The target is a DUF1540 domain-containing protein from Corynebacterium.

Target sequence: MKFATAPPKVSACAVSDCAYNINGCRAFAVSVNTAAECSTYIPRDEKVSSPKVNAQVGACQRATCVHNMDLECTAKNVSFDRSDGKAECLSFSQR

Starting binder: QSEKEDNELMLSLFNPIMNYAILVELLAKKGSPSARIRMRLLRIQMKDLLIFIEKFAEKNGGRFDTLLKIAKEVNDRISKIVDSQ

Modelled complex:
């Protein structure tokens, strides 16, 4: 049985007011909600103390995305941008 | 005014806490090796989030101690689920 690729890298995040964004996402794993928005987003000026990491996607609940295989994103990279006060996944593509 | 801002912050921290718990439980039902990898990543991320919440609560004179208690309980639950895999 051939399965699930490695978790996607968060290649870019333009959500600069996120506590995890210090010249890039420093979350070990972000989660994406049913609206294809990053649910790790914390809109705070105070930044985390976390070291620089290769941020990855842990799980995604947007089941209608072509990249979503039962909670696991199959894209190689994902990115986020701020839209209407939320952190929208720019890699989302409706199946 | 400050109370409104505190409530908005409270929700912005509460939602990720609950989302990680939900996702770890859903991934545990899958039981696959790829799901376990993702559960371990989410566990590490929850521990990191807890560190941020601890520092935040300390700086705010205990106004967010209930949120901190919830975060600790969720972190323990996630750890038990991941360790049982």

All structures and binding outcomes here were computed, and none was measured experimentally.

## Candidate 1: Leu13Met and Leu26Gln

With Leu13Met and Leu26Gln engineered into the binder, the target was predicted to find it an essentially unchanged partner. Met13 packed against target Ile42 as leucine had, while polar Gln26 only grazed target Leu71, suggesting that this hydrophobic contact could be loosened. The starting binder remained the best design so far.

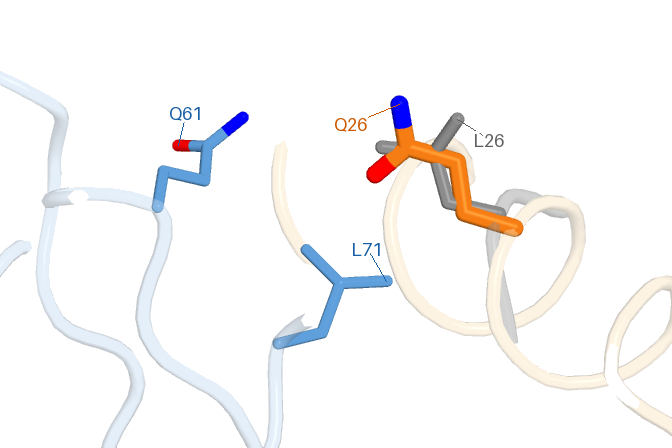
Leu26Gln near target Gln61 and Leu71, with the old side chain gray, the new one orange and target residues blue. The close-ups each come from a single predicted structure, whose polar contacts are dashed; some don't hold up in repeat predictions, and the text doesn't count them.

## Candidate 2: Asn19Ala and Leu27Asp

The predicted effect of Asn19Ala and Leu27Asp on binding was strongly unfavorable, and no reliable pose emerged. Alanine could not supply Asn19's hydrogen bond to target Ser39, and aspartate put a charge where Leu27 had rested against target Leu71. Either could have been responsible, and both were dropped.

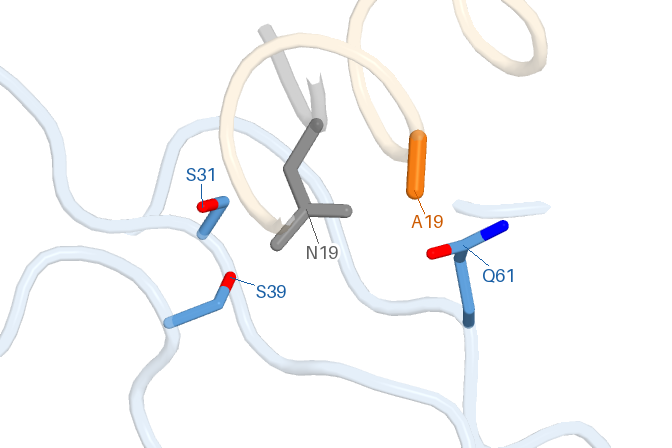
Asn19Ala, laid onto the earlier design's pose, near target Ser31, Ser39 and Gln61.

## Candidate 3: Asn7Asp and Phe52Tyr

With Asn7Asp and Phe52Tyr, modelled binding improved. Binder position 7 made no lasting target contact before or after. Phe52 had lain against target Glu46 and Val48; Tyr52 packed against target Ala19, Ile42, Arg44 and Val48 and hydrogen-bonded to Arg44 and the Glu46 backbone. Binder Phe56 also reached that arginine. The richer contacts may have helped, though neither mutation was tested alone. This became the best design so far.

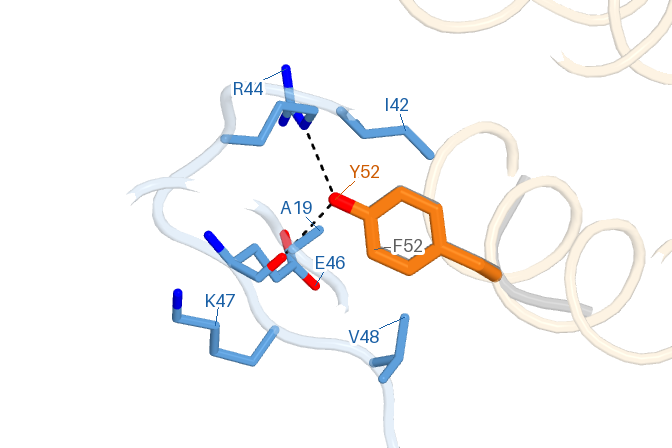
Phe52Tyr among target Ala19, Ile42, Arg44, Glu46 and Val48.

## Candidate 4: Leu9Phe and Leu23Met

Leu9Phe and Leu23Met made the binder a looser partner in the prediction. Phe9 added target Ile42 to leucine's contact with Arg44, but Met23 lost target Ser31 while keeping Ala59 and Gln61. Binder Tyr20 also lost contacts with target Ala29 and Thr40, so the new shapes may have unsettled the first helix. Neither mutation was kept.

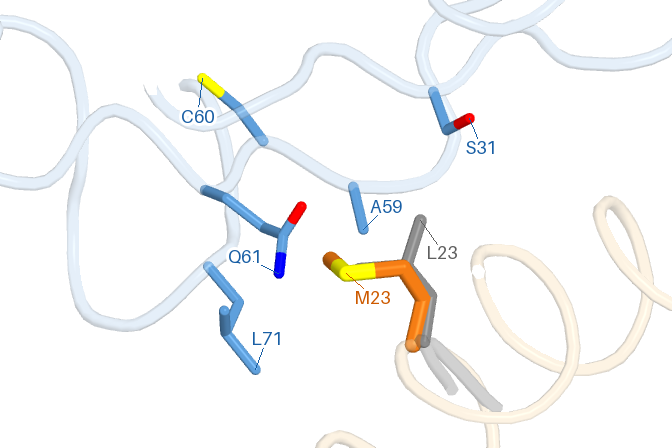
Leu23Met near target Ser31, Ala59 and Gln61.

## Candidate 5: Tyr52Ser and Phe56His

The computed effect of Tyr52Ser and Phe56His on binding was unfavorable. Small Ser52 gave up tyrosine's packing and hydrogen bonds, only brushing target Val48, and His56 hardly reached target Arg44, where phenylalanine had packed. Thinning both neighboring contacts together was the likely cost, and the pair was discarded.

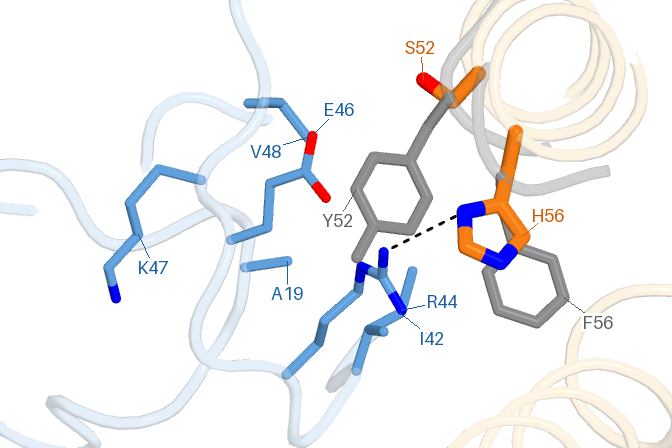
Tyr52Ser and Phe56His near target Ile42, Arg44, Glu46 and Val48.

## Candidate 6: Leu27Pro and Arg38Ile

With Leu27Pro and Arg38Ile, predicted binding worsened sharply. Pro27 lost leucine's contact with target Leu71, and proline tends to distort helices. Ile38 still touched target Gly58 and Glu72, but lacked arginine's salt bridge to Glu72, hydrogen bond to the Thr5 backbone and packing against Pro7. Both changes were plausible causes, and neither was retained.

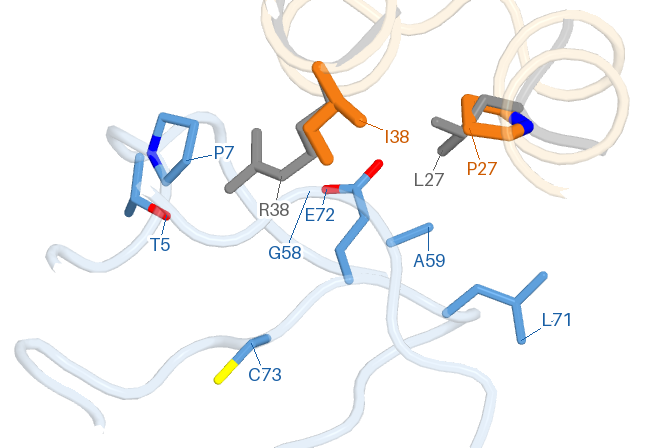
Arg38Ile and Leu27Pro near target Thr5, Pro7, Gly58, Leu71 and Glu72.

## Candidate 7: Asp48Ser and Lys55Gln

Given Asp48Ser and Lys55Gln, the binder was expected to hold the target about as tightly as before. Ser48 preserved aspartate's hydrogen bond to target Tyr20 and its contact with Phe28. The bonds from binder Asp48 to target Ser50 and from binder Lys55 to target Ser49 disappeared, apparently at little cost. Candidate 3 remained the best design so far.

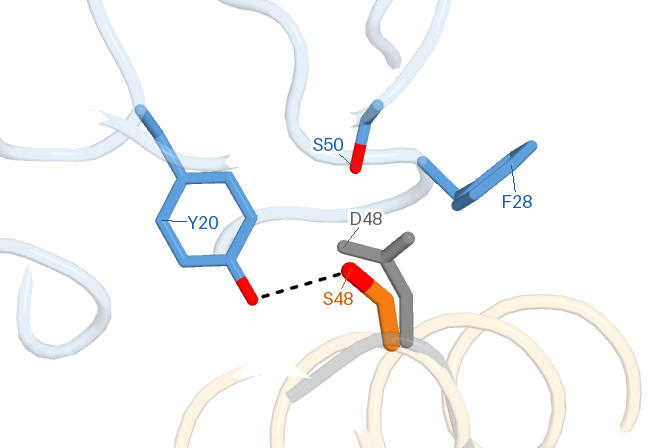
Asp48Ser near target Tyr20, Phe28 and Ser50.

## Candidate 8: Leu23Tyr and Gln45His

For Leu23Tyr and Gln45His, the modelled effect on binding was highly unfavorable. Tyr23 kept leucine's packing and added hydrogen bonds to target Gln61 and the Val32 backbone. His45 still packed, but lost glutamine's bonds to target Tyr20 and the Phe28 backbone, and binder Asp48 also released that tyrosine. This polar network may have mattered more than the new bonds. Both mutations were dropped.

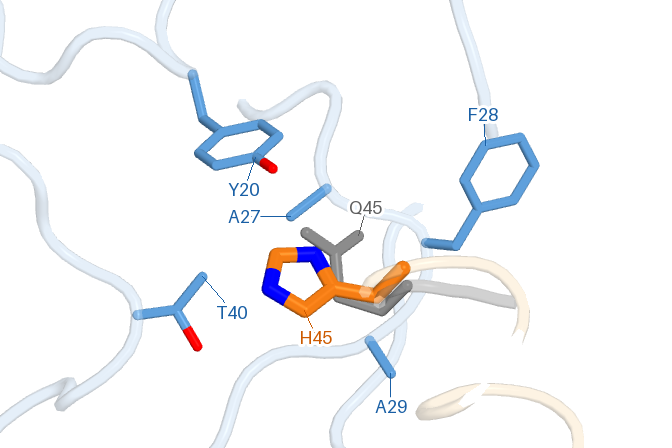
Gln45His near target Tyr20, Ala27, Phe28 and Ala29.

## Candidate 9: Ile22His and Phe56Trp

With Ile22His and Phe56Trp, computed binding held about level. His22, like isoleucine, only skimmed target Gln61. The larger ring at binder position 56 packed against target Glu46 instead of Arg44, and binder Tyr52 lost its hydrogen bond to that arginine. Both sites seemed accommodating, but neither mutation was carried forward.

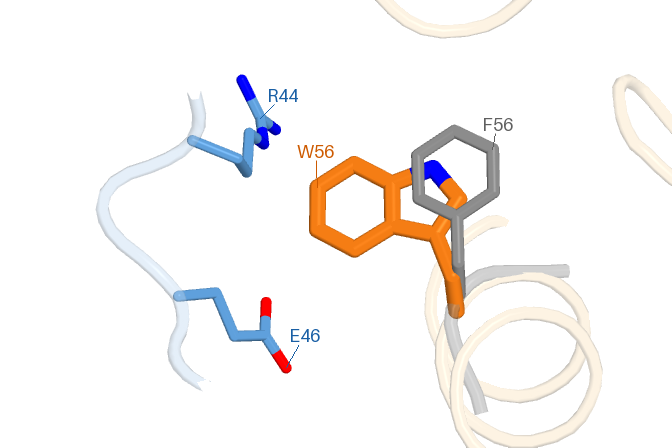
Phe56Trp beside target Arg44 and Glu46.

## Candidate 10: Tyr20His and Tyr52Asp

Once Tyr20His and Tyr52Asp were introduced, the target was predicted to find the binder much the same partner. Binder His20 bonded to target Ser31 instead of Thr40 and the Ala29 backbone, while Asp52 lost nearly all of tyrosine's contacts. Meanwhile, binder Gln45 bonded to that Ala29 backbone and binder Leu49 packed against target Tyr20, perhaps compensating. The best design so far stood.

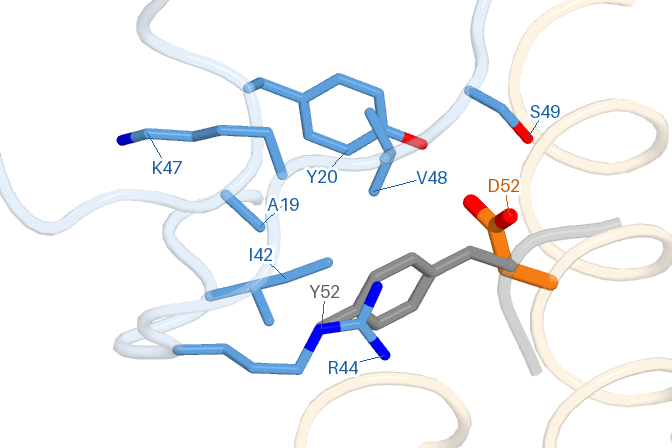
Tyr52Asp near target Ala19, Tyr20, Ile42, Arg44 and Val48.

## Candidate 11: Pro16Met and Asn19His

The predicted effect of Pro16Met and Asn19His on binding was roughly neutral. Met16 packed against target Thr40 and Ile42, where proline had made little contact. His19 kept asparagine's hydrogen bond to target Ser39 and added another to Gln61. Lost packing at binder Ser12, Tyr20 and Leu23 may have offset these gains, and the pair was not adopted.

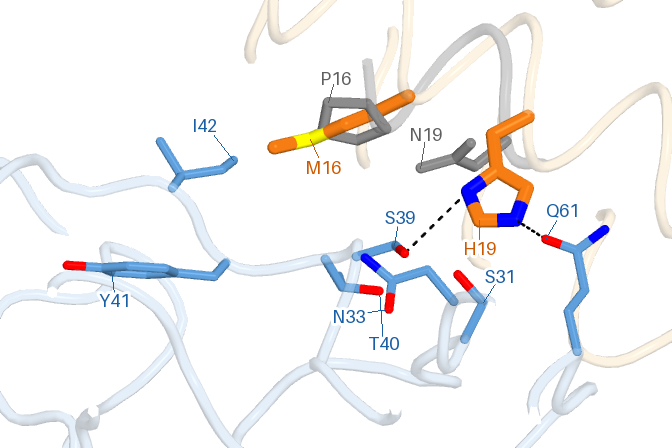
Asn19His and Pro16Met near target Ser39, Thr40, Ile42 and Gln61.

## Candidate 12: Asn19Tyr and Tyr52Glu

With Asn19Tyr and Tyr52Glu, modelled binding deteriorated badly. The pose shifted, and neither new residue kept a stable target contact. Since an acid at binder position 52 had been tolerated in candidate 10, bulky Tyr19 and its lost bond to target Ser39 were reasonable suspects, though unproven. Both mutations were discarded.

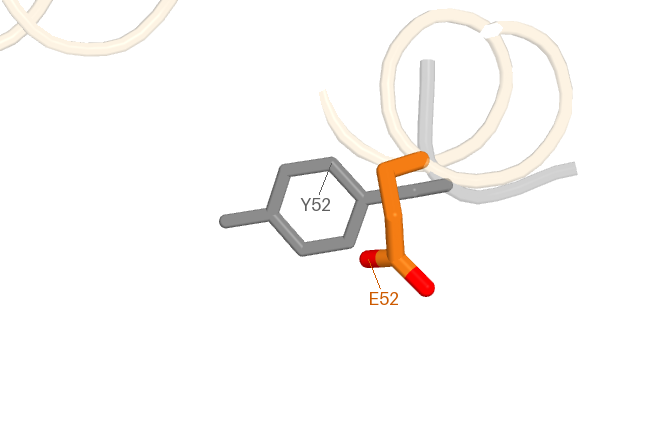
Tyr52Glu, with the old binder laid onto the new pose and no target residue close enough to draw.

## Candidate 13: Asn19His and Asp48Met

Asn19His and Asp48Met left the binder a comparable partner in the prediction. His19 again bonded to target Ser39 and Gln61, and also packed against Asn33. Met48 lost aspartate's bonds to target Tyr20 and Ser50 and only grazed Phe28, suggesting that this aspartate was replaceable. Candidate 3 was still the best design so far.

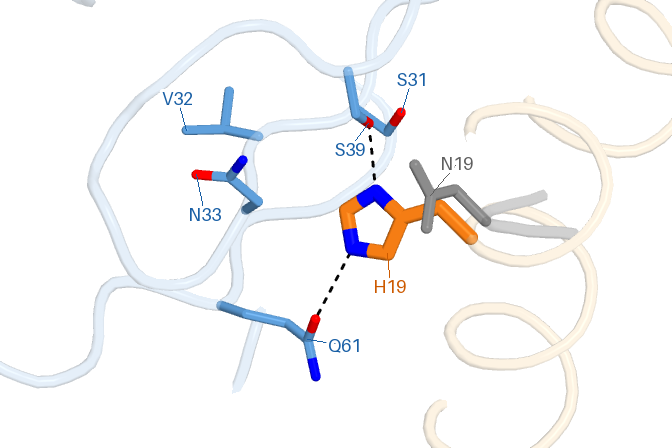
Asn19His near target Ser31, Asn33, Ser39 and Gln61.

## Candidate 14: Arg38Met and Leu42Glu

The computed effect of Arg38Met and Leu42Glu on binding was severely unfavorable. Met38 packed against target Ala59, Leu71 and Glu72 but could not replace arginine's salt bridge or backbone hydrogen bond. Glu42 traded leucine's packing on target Gly58 for bonds to Ser31 and the Ala59 backbone, probably at the price of partly burying a charge. The pair was rejected.

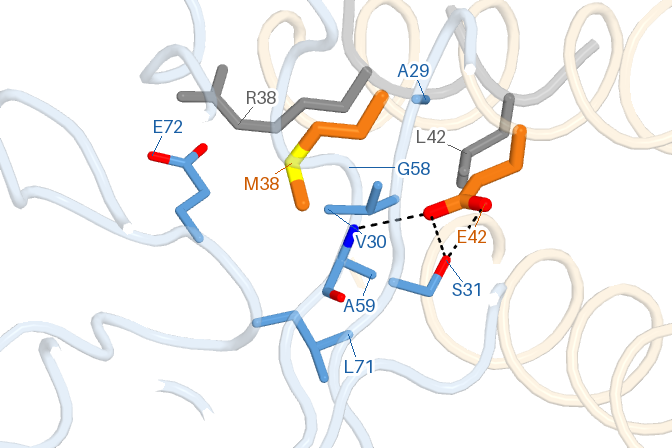
Arg38Met and Leu42Glu near target Ser31, Gly58, Ala59, Leu71 and Glu72.

## Candidate 15: Ser34Lys and Gln45Tyr

With Ser34Lys and Gln45Tyr, predicted binding fell steeply, and the binder could not be placed with confidence. Ser34 had hydrogen-bonded to target Glu72, and Gln45 to target Tyr20 and the Phe28 backbone. Larger side chains may have crowded either site, although the uncertain pose could not show this. Neither was kept.

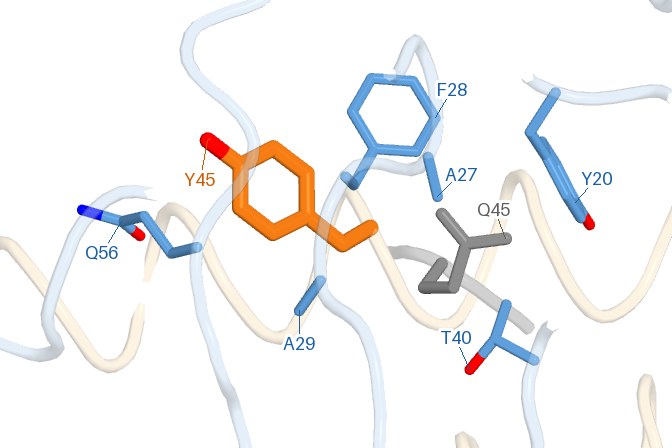
Gln45Tyr near target Tyr20, Ala27, Phe28 and Ala29.

## Candidate 16: Tyr20Asp and Tyr52Phe

With Tyr20Asp and Tyr52Phe built in, the target was predicted to find the binder a tighter partner. Binder Asp20 exchanged tyrosine's bonds to target Thr40 and the Ala29 backbone for a bond to Ser31. The restored Phe52 made no hydrogen bonds but packed against target Ala19, Arg44 and Val48.

As in candidate 10, binder Gln45 bonded to the target's Ala29 backbone and binder Leu49 met target Tyr20. A smaller residue at binder position 20 may have let the second helix settle, this time with a ring still at position 52. This became the best design so far.

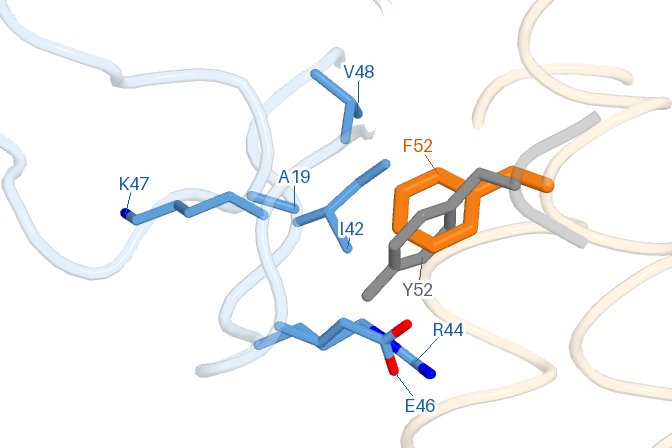
Tyr52Phe among target Ala19, Ile42, Arg44, Glu46 and Val48.

## Candidate 17: Leu26Gln and Ile44Leu

The modelled effect of Leu26Gln and Ile44Leu on binding was strongly unfavorable. Gln26 lost leucine's contact with target Leu71, while Leu44 packed against target Phe28 as isoleucine had. Binder Asn19 released target Ser39, and binder Leu23 left target Ala59 and Gln61. Leu26Gln had been tolerated in candidate 1, and the local contacts did not explain why this pair fared so differently. It was dropped.

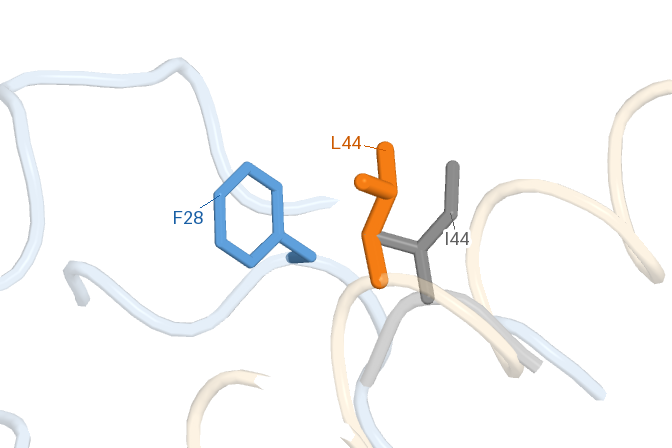
Ile44Leu beside target Phe28.

## What the predictions favor

Candidate 16 was the best overall, differing from the start only by Asn7Asp and Tyr20Asp.

Final binder: QSEKEDDELMLSLFNPIMNDAILVELLAKKGSPSARIRMRLLRIQMKDLLIFIEKFAEKNGGRFDTLLKIAKEVNDRISKIVDSQ

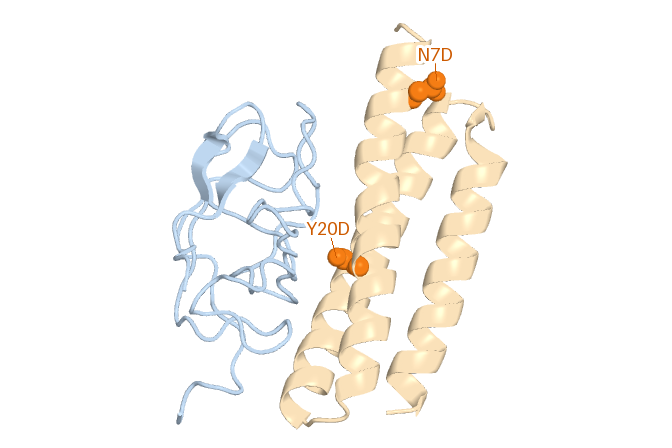
The final complex, with the target pale blue, the binder pale orange and side chains that differ from the start as orange spheres.

Because mutations came in pairs, each preference is an inference. On the binder's second helix, the predictions favored Arg38, salt-bridged to target Glu72 and supported by Lys30 and Ser34, and Gln45, bonded to target Tyr20 and the backbone of Phe28 and Ala29. Leu42 covered target Gly58, and an aromatic ring at binder position 52, against target Ala19, Arg44 and Val48, was preferred but not indispensable.

On the first helix, they favored leucines at positions 23, 26 and 27 against target Ala59, Gln61 and Leu71, asparagine or histidine at 19 to bond with target Ser39, and a small polar residue such as aspartate at 20 to reach target Ser31. Binder positions 13, 16, 22, 48 and 55 appeared forgiving.

The changes to avoid, judging by the largest predicted losses, were hydrophobic replacements for binder Arg38, rings at 45, charge or proline at 27, an acid at 42, and residues at 19 that give up the bond to target Ser39.